A tryptophan on an exposed strand is the landmark of this binding site. Its broad, flat, mostly greasy ring offers a binder a large surface to cover, with oily residues beside it and acidic ones at the edge. The target is a cyanovirin-N domain-containing protein from the fungus Cladorrhinum samala; the family is best known for lectins that bind sugars. The structures and the outcome of every round below are computed, not measured: each effect on binding is a computational inference, and none has been observed in an experiment.

Target sequence: MKFTLATITLGLAALPEFASAAGNFLASCKDIYWINPNFLVATCKKKDGTWMKTRQDMNLCIGLIGDWILYAEDEGHAFYDLPWGVGGAELEGAVITTYGDLDRSSMSKLDLNTMVENRDGYMWCMGHRSAPYSGK

The binder is a minibinder of 89 residues, built from helices. Its first and fourth helices face the target.

Starting design: QRETLRIIKEITARLKDIVKRNGDDHERVADEIEDIIDDYGDLDDDIRDILEDERDDLRGSGDSVPEIRRRMVPRLAQLFLRRLAAAAQ

Co-folded model of the target and the binder:
């Protein structure tokens, strides 16, 4: 009995709750980056056409199961208990990849574009509004 | 149901600890998985099936404990997420 590299793609789109966690912030946000351990930063377009830099505490929107598997969950607090898993984590674009092993053979992906929405310059996820941000 | 979700989270945390403490000691890990099955008397059938399959693989096949963990935890997580989605309906 052989087990090959396990890749888990359990994006929000696979859950009925994705309708309540509306997304698509990439359509009107740019310059996306992460501040460890838990902050998502983006510059988002307001209704008046101007741009606002904003920061979201993703502990309010992301839970953790199985030590490395991130998923959308209201007040999930994923980043208090396991900031980035055993094999670490990466953000590329709006996709977080997390690894369950040092050799990176166990992998999970969470696409934030399925769960983060721009409303008038603020990032929203799971009913929580981001805050204006002036840092680098 | 909320109890099932709690149980899956507890089991995945115990599995992390079991593998960390025992390394590739197949019999020790299989015995501790058996303890999980026993501790939760009325386990959901899907949870029980996953745990029994992987316990048996440890005792019968020679698959390494890391390979078993890499298979077992995602199965439990997928089940968790399906149950979570169903509960939100």

The tryptophan is the target's W68. Around it on the strands lie L64, I65, I69, Y71 and A72, which form a largely hydrophobic patch. The loops at its edge bring acid: D67 and E73 close by, then D101 and D103, with L102 between them and S105 and S106 beyond.

The starting design is modelled to meet this surface mainly with helix 4. Binder residues V73 and P74 lie against W68, A77 and F80 cover I65, and F80, L81 and L84 gather around Y71. R69 forms a salt bridge with D67 and a hydrogen bond to the backbone of G100, while R70 reaches S105 and S106. From helix 1, K9 rests on I65 and K16 on D67. This design is the first parent.

## Round 1: A77V and F80H

The first round makes two replacements in helix 4, A77V and F80H. The pair is disfavored by the calculation, and the parent stays. In the parent, A77 sits on the target's I65, and F80 touches both I65 and Y71. The model does not place the new version reliably, so its contacts cannot be read. One plausible inference is that histidine, more polar than phenylalanine, suits this oily patch less well. The valine changes at the same time, though, so the blame cannot be divided.

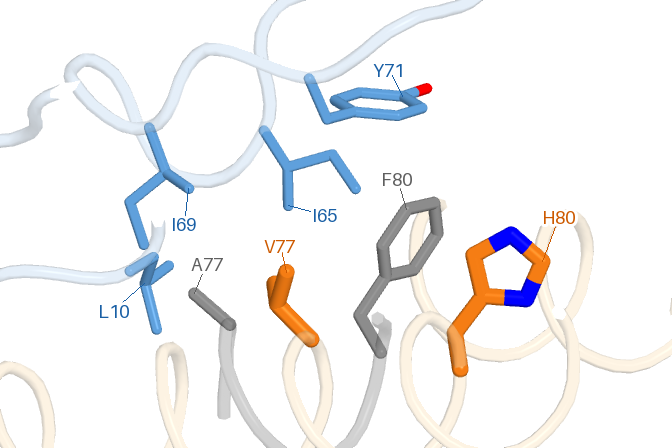
Close-up of A77V and F80H, with the old side chains in gray, the new ones in orange and target residues L10, I65, I69 and Y71 in blue. Throughout, dashed lines are the polar contacts of just the one model drawn; a bond that most other predictions lack is treated as absent in the text.

## Round 2: P66L

Here the replacement is P66L, near the start of helix 4. It is predicted to be damaging, so the parent is kept. P66 has no lasting contact with the target in the parent, and the leucine version gets no trustworthy placement. The contacts therefore do not explain the result. Proline and leucine do differ in how they shape a backbone, but nothing here shows that this is the cause.

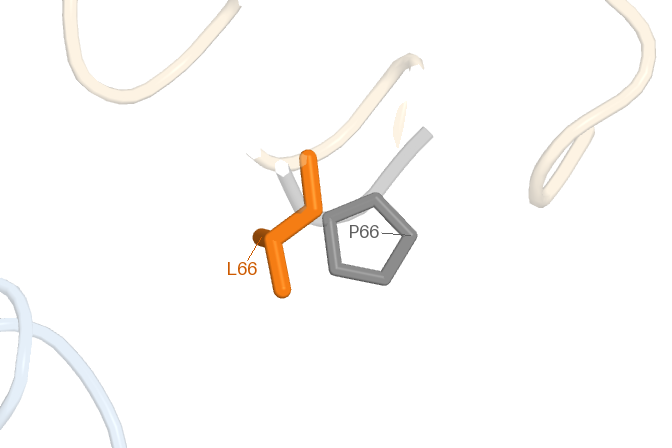
Close-up of P66L, with no target residue close enough to be drawn.

## Round 3: F80N

F80N changes the helix 4 phenylalanine alone. The calculation disfavors it, and the parent again carries forward. F80 covers the target's I65 and Y71 with an aromatic ring; asparagine is smaller and polar, and the model finds no dependable arrangement for the variant. The likely reason is the loss of greasy surface over a greasy patch, though without a reliable pose this remains an inference.

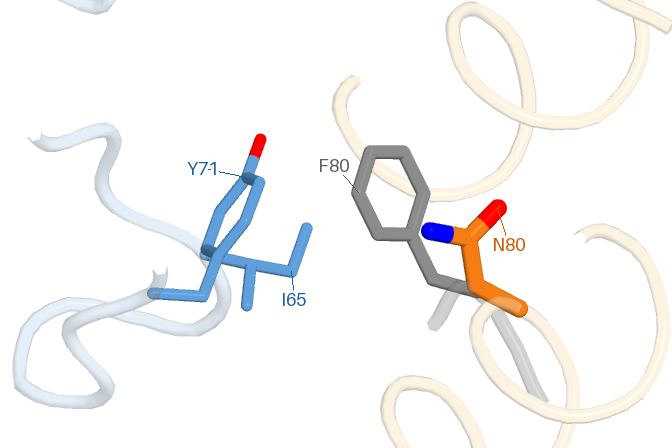
Close-up of F80N, the variant laid onto the earlier design's pose, with target residues I65 and Y71.

## Round 4: E67K and R71E

This round swaps charges at two helix 4 positions, with E67K and R71E together. The combination is predicted to be damaging and is dropped. Neither E67 nor R71 holds a steady contact with the target in the parent, and the variant's placement is too uncertain to interpret. The interface offers no explanation, and the round cannot say which replacement matters more.

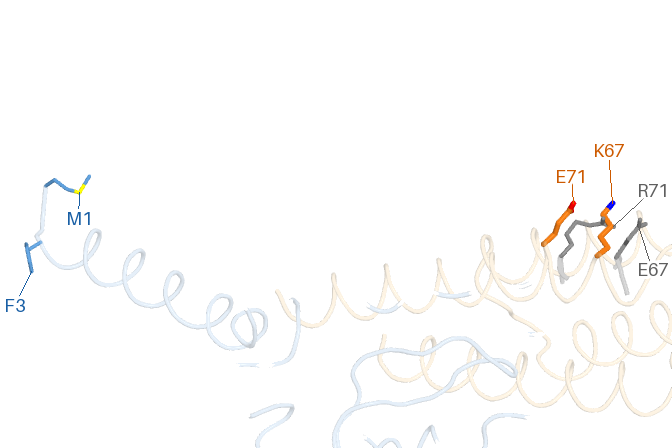
Close-up of R71E and E67K, with target residues M1 and F3.

## Round 5: E67D

E67D keeps the negative charge and shortens the side chain. Even this modest replacement is disfavored by the calculation, and the parent does not change. E67 makes no steady contact with the target, and the aspartate version has no reliable pose. Charge alone cannot be the issue, since it is preserved, but the contacts do not reveal what is.

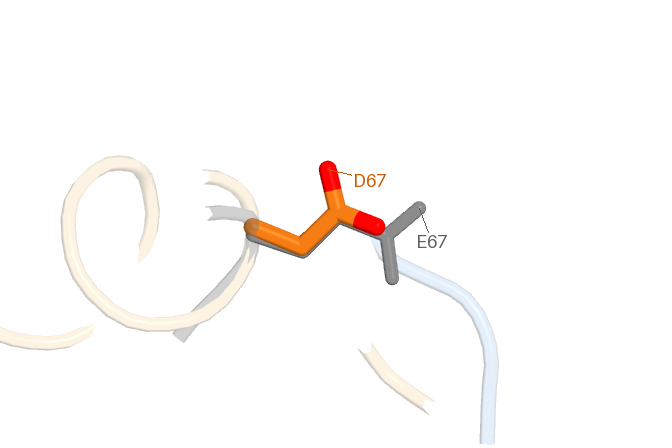
Close-up of E67D, the variant laid onto the earlier design's pose, with no target residue close enough to be drawn.

## Round 6: P74L

P74L replaces a proline in the middle of the helix 4 contact surface. It is strongly favored by the calculation and becomes the new parent. P74 lies against W68; L74 rests on the target's L10 instead, and the whole binder shifts.

The shift rearranges helix 1. L5 now covers I65, taking over from K9, while K16 forms a salt bridge with D101 and lies along L102. In exchange, L81 leaves L10 and L84 leaves Y71. A reasonable inference is that the new pose pairs charge and grease better, with lysine against an acid and leucine against isoleucine.

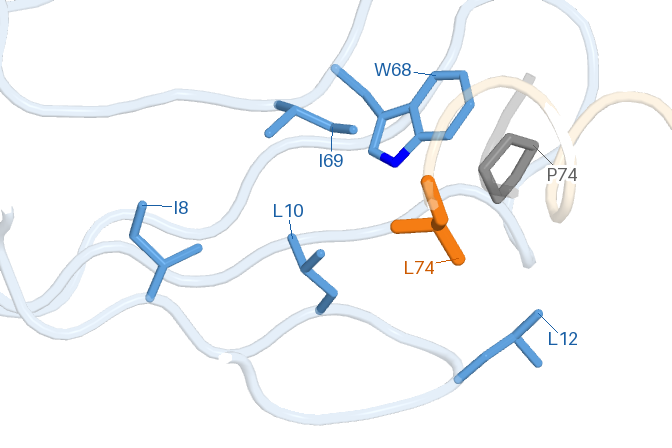
Close-up of P74L, with target residues I8, L10, L12, W68 and I69.

## Round 7: L74F

The same position now receives a larger, aromatic side chain, L74F. This replacement is predicted to be damaging, and the leucine parent stays. F74 moves from L10 to the target's A6 and I8, and the pose shifts once more. New contacts do appear: R2 forms a salt bridge with E17, L5 meets F18, and K9 hydrogen-bonds to Y71. But K16 loses both its salt bridge with D101 and its contact with L102, and K20 also leaves L102. The bulkier ring probably fits only in a placement that gives up this lysine anchoring.

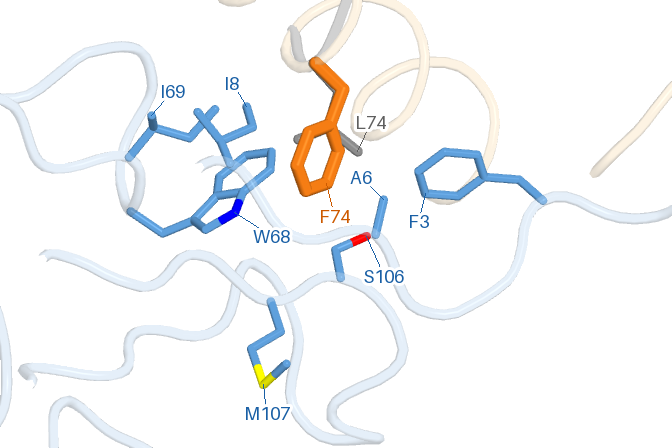
Close-up of L74F, the old binder laid onto the new pose, with target residues F3, A6, I8, W68, I69, S106 and M107.

## Round 8: L81T and R82F

Two neighbors in helix 4 change together, L81T and R82F. The pair is disfavored by the calculation, and the parent holds. In the parent, L81 rests on the target's L15 and Y71; T81 has no steady contact, and F80 also loses its hold on I65. R82 does not touch the target, and neither does F82. Threonine is smaller and more polar than leucine, so lost hydrophobic cover is a fair inference, though the pair was never separated.

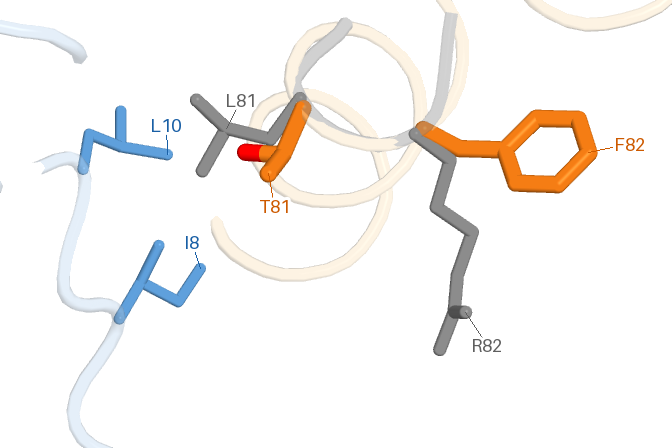
Close-up of L81T and R82F, the old binder laid onto the new pose, with target residues I8 and L10.

## Round 9: F80E

F80E puts a negative charge where the phenylalanine was. It is predicted to be tolerated, with no real change in rank, and the parent is kept. F80 touches the target's F3, I65 and Y71, while E80 keeps no steady contact. Elsewhere, T12 gains a hydrogen bond to the backbone of G66, which may offset part of the loss. In this pose, then, the aromatic ring seems less essential than its three contacts suggest.

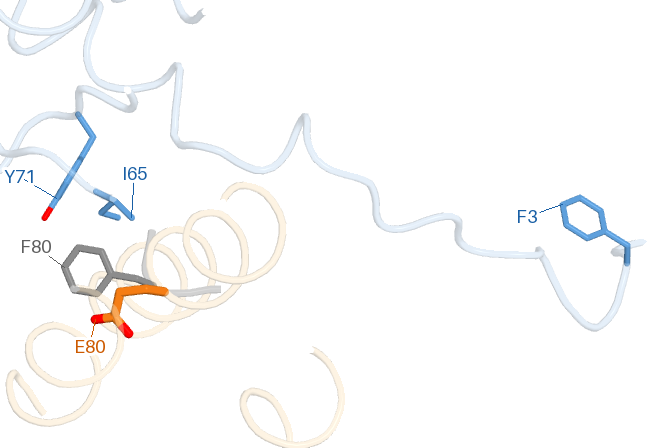
Close-up of F80E, with target residues F3, I65 and Y71.

## Round 10: L84R

L84R exchanges a greasy side chain for a long, positively charged one near the end of helix 4. It is favored by the calculation and becomes the new parent. L84 rests on the target's F3; R84 instead lies along Y71 and hydrogen-bonds to the backbone of A72. The pose shifts, and F80 gives up I65. Arginine is both long and polar, so it can cover an aromatic ring and still make a hydrogen bond, which leucine's side chain cannot do. That is the likely source of the gain.

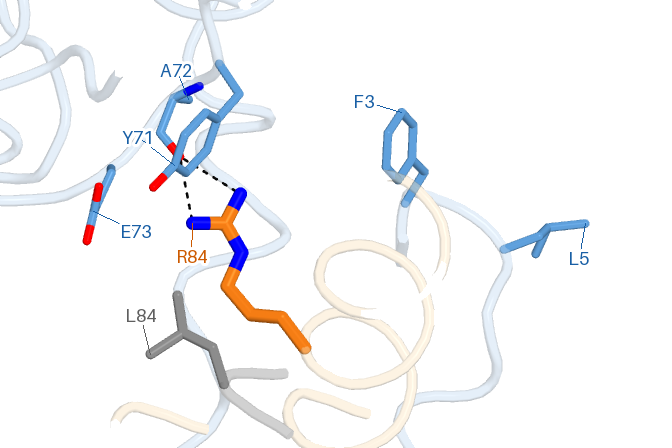
Close-up of L84R, with target residues F3, L5, Y71, A72 and E73.

## Round 11: P66L and L74D

P66L returns, now joined by L74D. Together they are predicted to be advantageous, and the double variant becomes the parent. L66 rests on the target's D103, just as P66 does. L74 sits on I69, whereas D74 only grazes W68 and I69. The contacts do not account for the gain: one side chain keeps its neighbor and the other loosens its grip. P66L alone was disfavored on the starting design, but that was in a different pose, so credit cannot be assigned to either replacement.

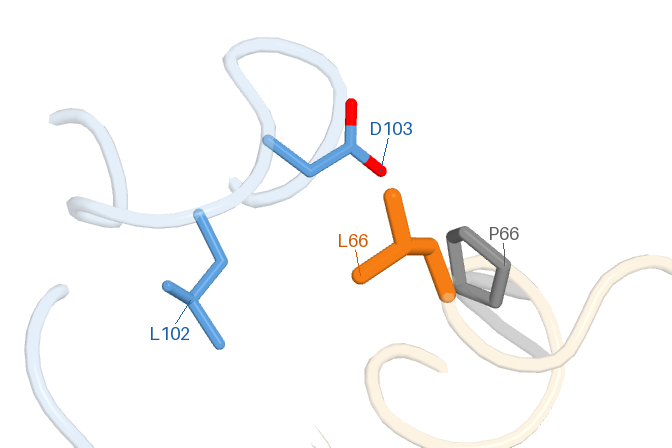
Close-up of P66L, with target residues L102 and D103.

## Round 12: R70N

R70N shortens a helix 4 arginine and removes its charge. The replacement is predicted to be severely damaging, and the parent remains. R70 spans W68, S105 and S106; N70 reaches only W68. The losses spread, as K16 leaves D101 and L102 and the salt bridge between R69 and D67 disappears. New contacts from T12 to G66 and from R84 to Y71 do not make up for them. Asparagine is probably too short to cover both the tryptophan and the serines.

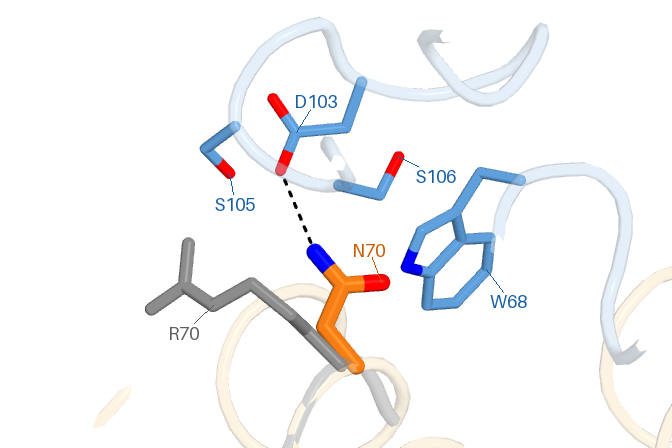
Close-up of R70N, with target residues W68, D103, S105 and S106.

## Round 13: A77I

A77I enlarges a small side chain at the center of the helix 4 surface. It is strongly disfavored by the calculation, and the parent is unchanged. A77 sits directly on the target's I65 and I69, while the isoleucine version has no dependable placement. Both side chains are hydrophobic, so size is the likelier problem: there may be no room for the extra bulk.

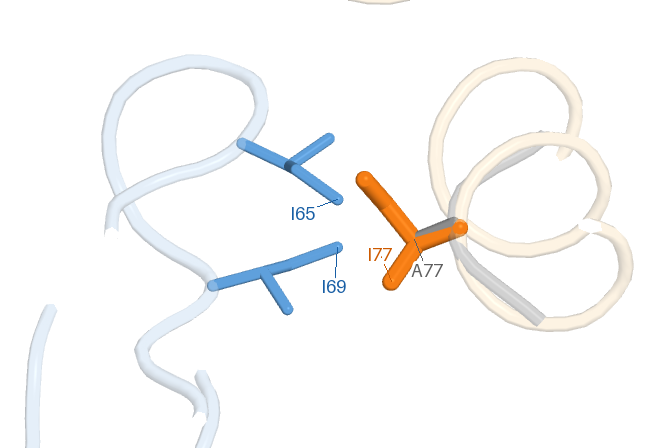
Close-up of A77I, the variant laid onto the earlier design's pose, with target residues I65 and I69.

## Round 14: T12Q and L66I

This round combines T12Q in helix 1 with L66I in helix 4. The pair is predicted to be severely damaging, and the parent stays. T12 only skims I65 and G66, while Q12 hydrogen-bonds to the backbone of G66. I66 still rests on D103, as L66 does. Binder residues I8, R69 and F80 also pick up contacts. Against that, K9 loses its salt bridge with E73, and K16 lets go of D101 and L102. The lost lysine contacts may outweigh the gains, but neither replacement can be singled out.

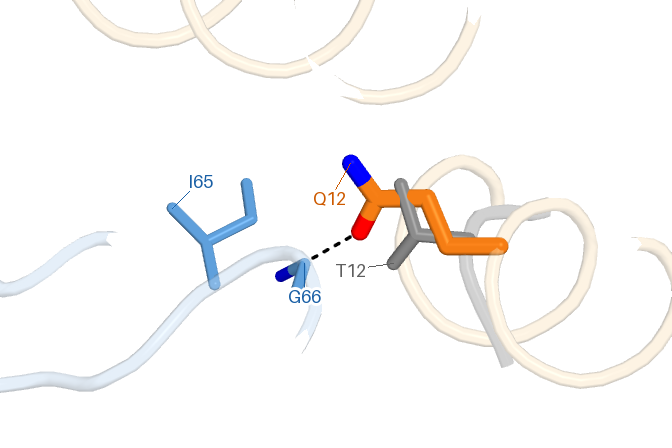
Close-up of T12Q, with target residues I65 and G66.

## Round 15: D74E

D74E lengthens the acid at position 74 while keeping its charge. It is predicted to be tolerated, ranking level with the parent, which is retained. Both side chains only brush W68 and I69. K9 loses its salt bridge with E73, yet the rank holds, so that bridge is probably not decisive on its own.

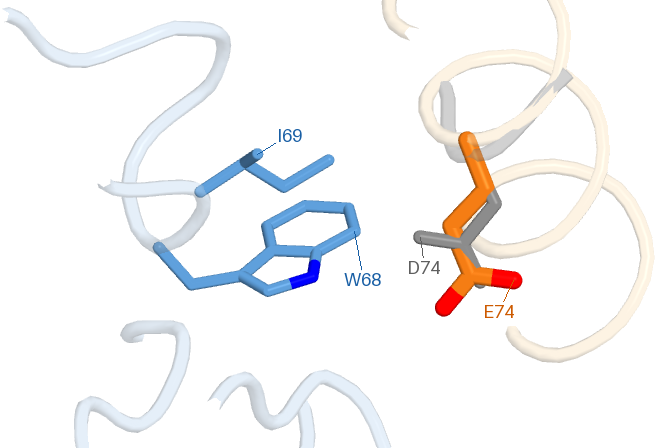
Close-up of D74E, with target residues W68 and I69.

## Round 16: K20I

K20I trades a charged helix 1 side chain for a greasy one. The calculation neither favors nor disfavors it, and the parent carries on. K20 and I20 both rest on the target's L102. Lysine's long hydrocarbon stretch can cover a leucine much as isoleucine does, which plausibly explains the tie.

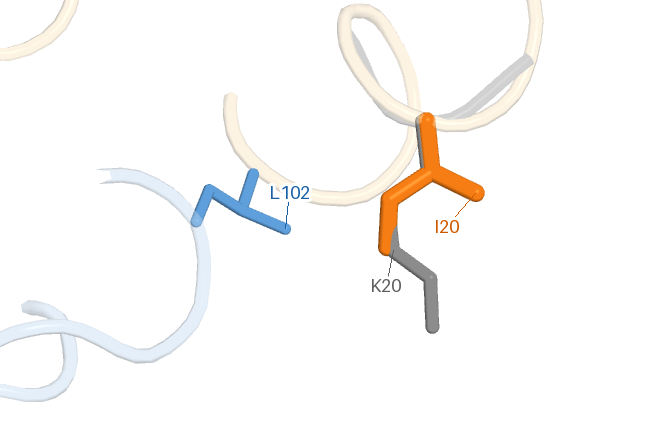
Close-up of K20I, the old binder laid onto the new pose, with target residue L102.

## Round 17: L5I and R69F

L5I in helix 1 is paired with R69F in helix 4. Together they are strongly disfavored by the calculation, and the parent survives. I5 covers I65 just as L5 does. R69 forms a salt bridge with D67 and lies on W68; F69 keeps W68 and adds L102, but cannot pair with the acid. K16 also loses D101. The missing charge at position 69 is the likeliest cause, though the two replacements were not tested apart.

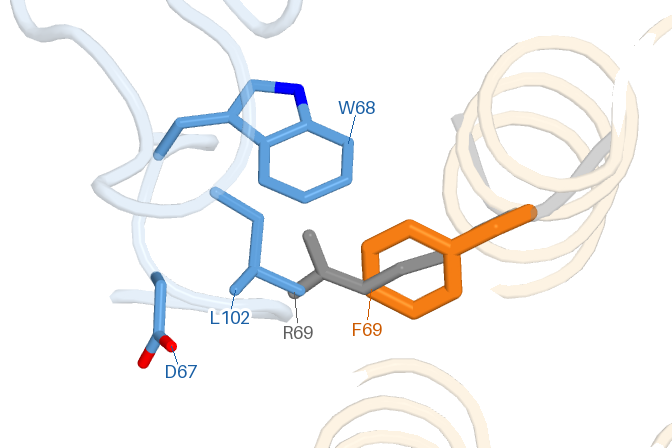
Close-up of R69F, with target residues D67, W68 and L102.

## The final design

The best design overall is the parent from round 11. It carries P66L, P74D and L84R relative to the start, and the calculation strongly favors it over that design.

Final design: QRETLRIIKEITARLKDIVKRNGDDHERVADEIEDIIDDYGDLDDDIRDILEDERDDLRGSGDSVLEIRRRMVDRLAQLFLRRRAAAAQ

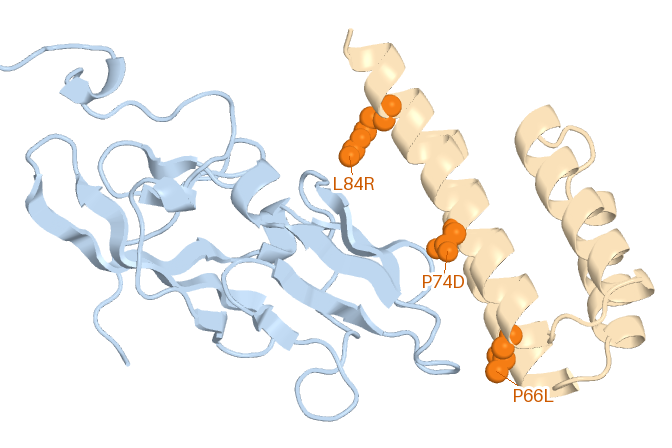
The whole final complex, with the target in pale blue, the binder in pale orange and the side chains that differ from the start as orange spheres.

## What this target wants from a binder

The predictions favor a binder that covers the oily strand around W68 while placing positive charge at its acidic rim. On helix 4, R69 and R70 carry much of that work. R69 pairs with D67 and lies on W68, and the round that removes its charge fares badly, though L5I came with it. R70 has the clearer case: shortening it to asparagine is, by itself, predicted to be severely damaging. On helix 1, K16 bridges D67 and D101 and rests on L102. It was never replaced, but its contacts with the D101 and L102 loop weaken in several disfavored rounds.

Position 77 calls for a small side chain. Alanine fits over I65 and I69, isoleucine is strongly disfavored, and valine fails in company with F80H. Position 84 favors a long arginine that can reach the backbone of A72 and, in some poses, cover Y71. Position 81 probably needs a greasy residue against Y71, although its only test was a paired one. Position 20 is more forgiving, accepting lysine or isoleucine against L102.

Other positions depend on their surroundings. At 80, asparagine is disfavored in the starting pose, yet glutamate is tolerated in a later one. At 74, leucine improves greatly on proline and phenylalanine is worse than leucine; aspartate arrives in a favored pair, and glutamate then matches it. Leucine at 66 is disfavored alone at the start but belongs to that same favored pair. Position 67 is best left as glutamate on present evidence, for reasons the contacts do not show.

What the predictions advise against is extra bulk at 77, a shortened side chain at 70 and, more tentatively, the loss of positive charge at 69.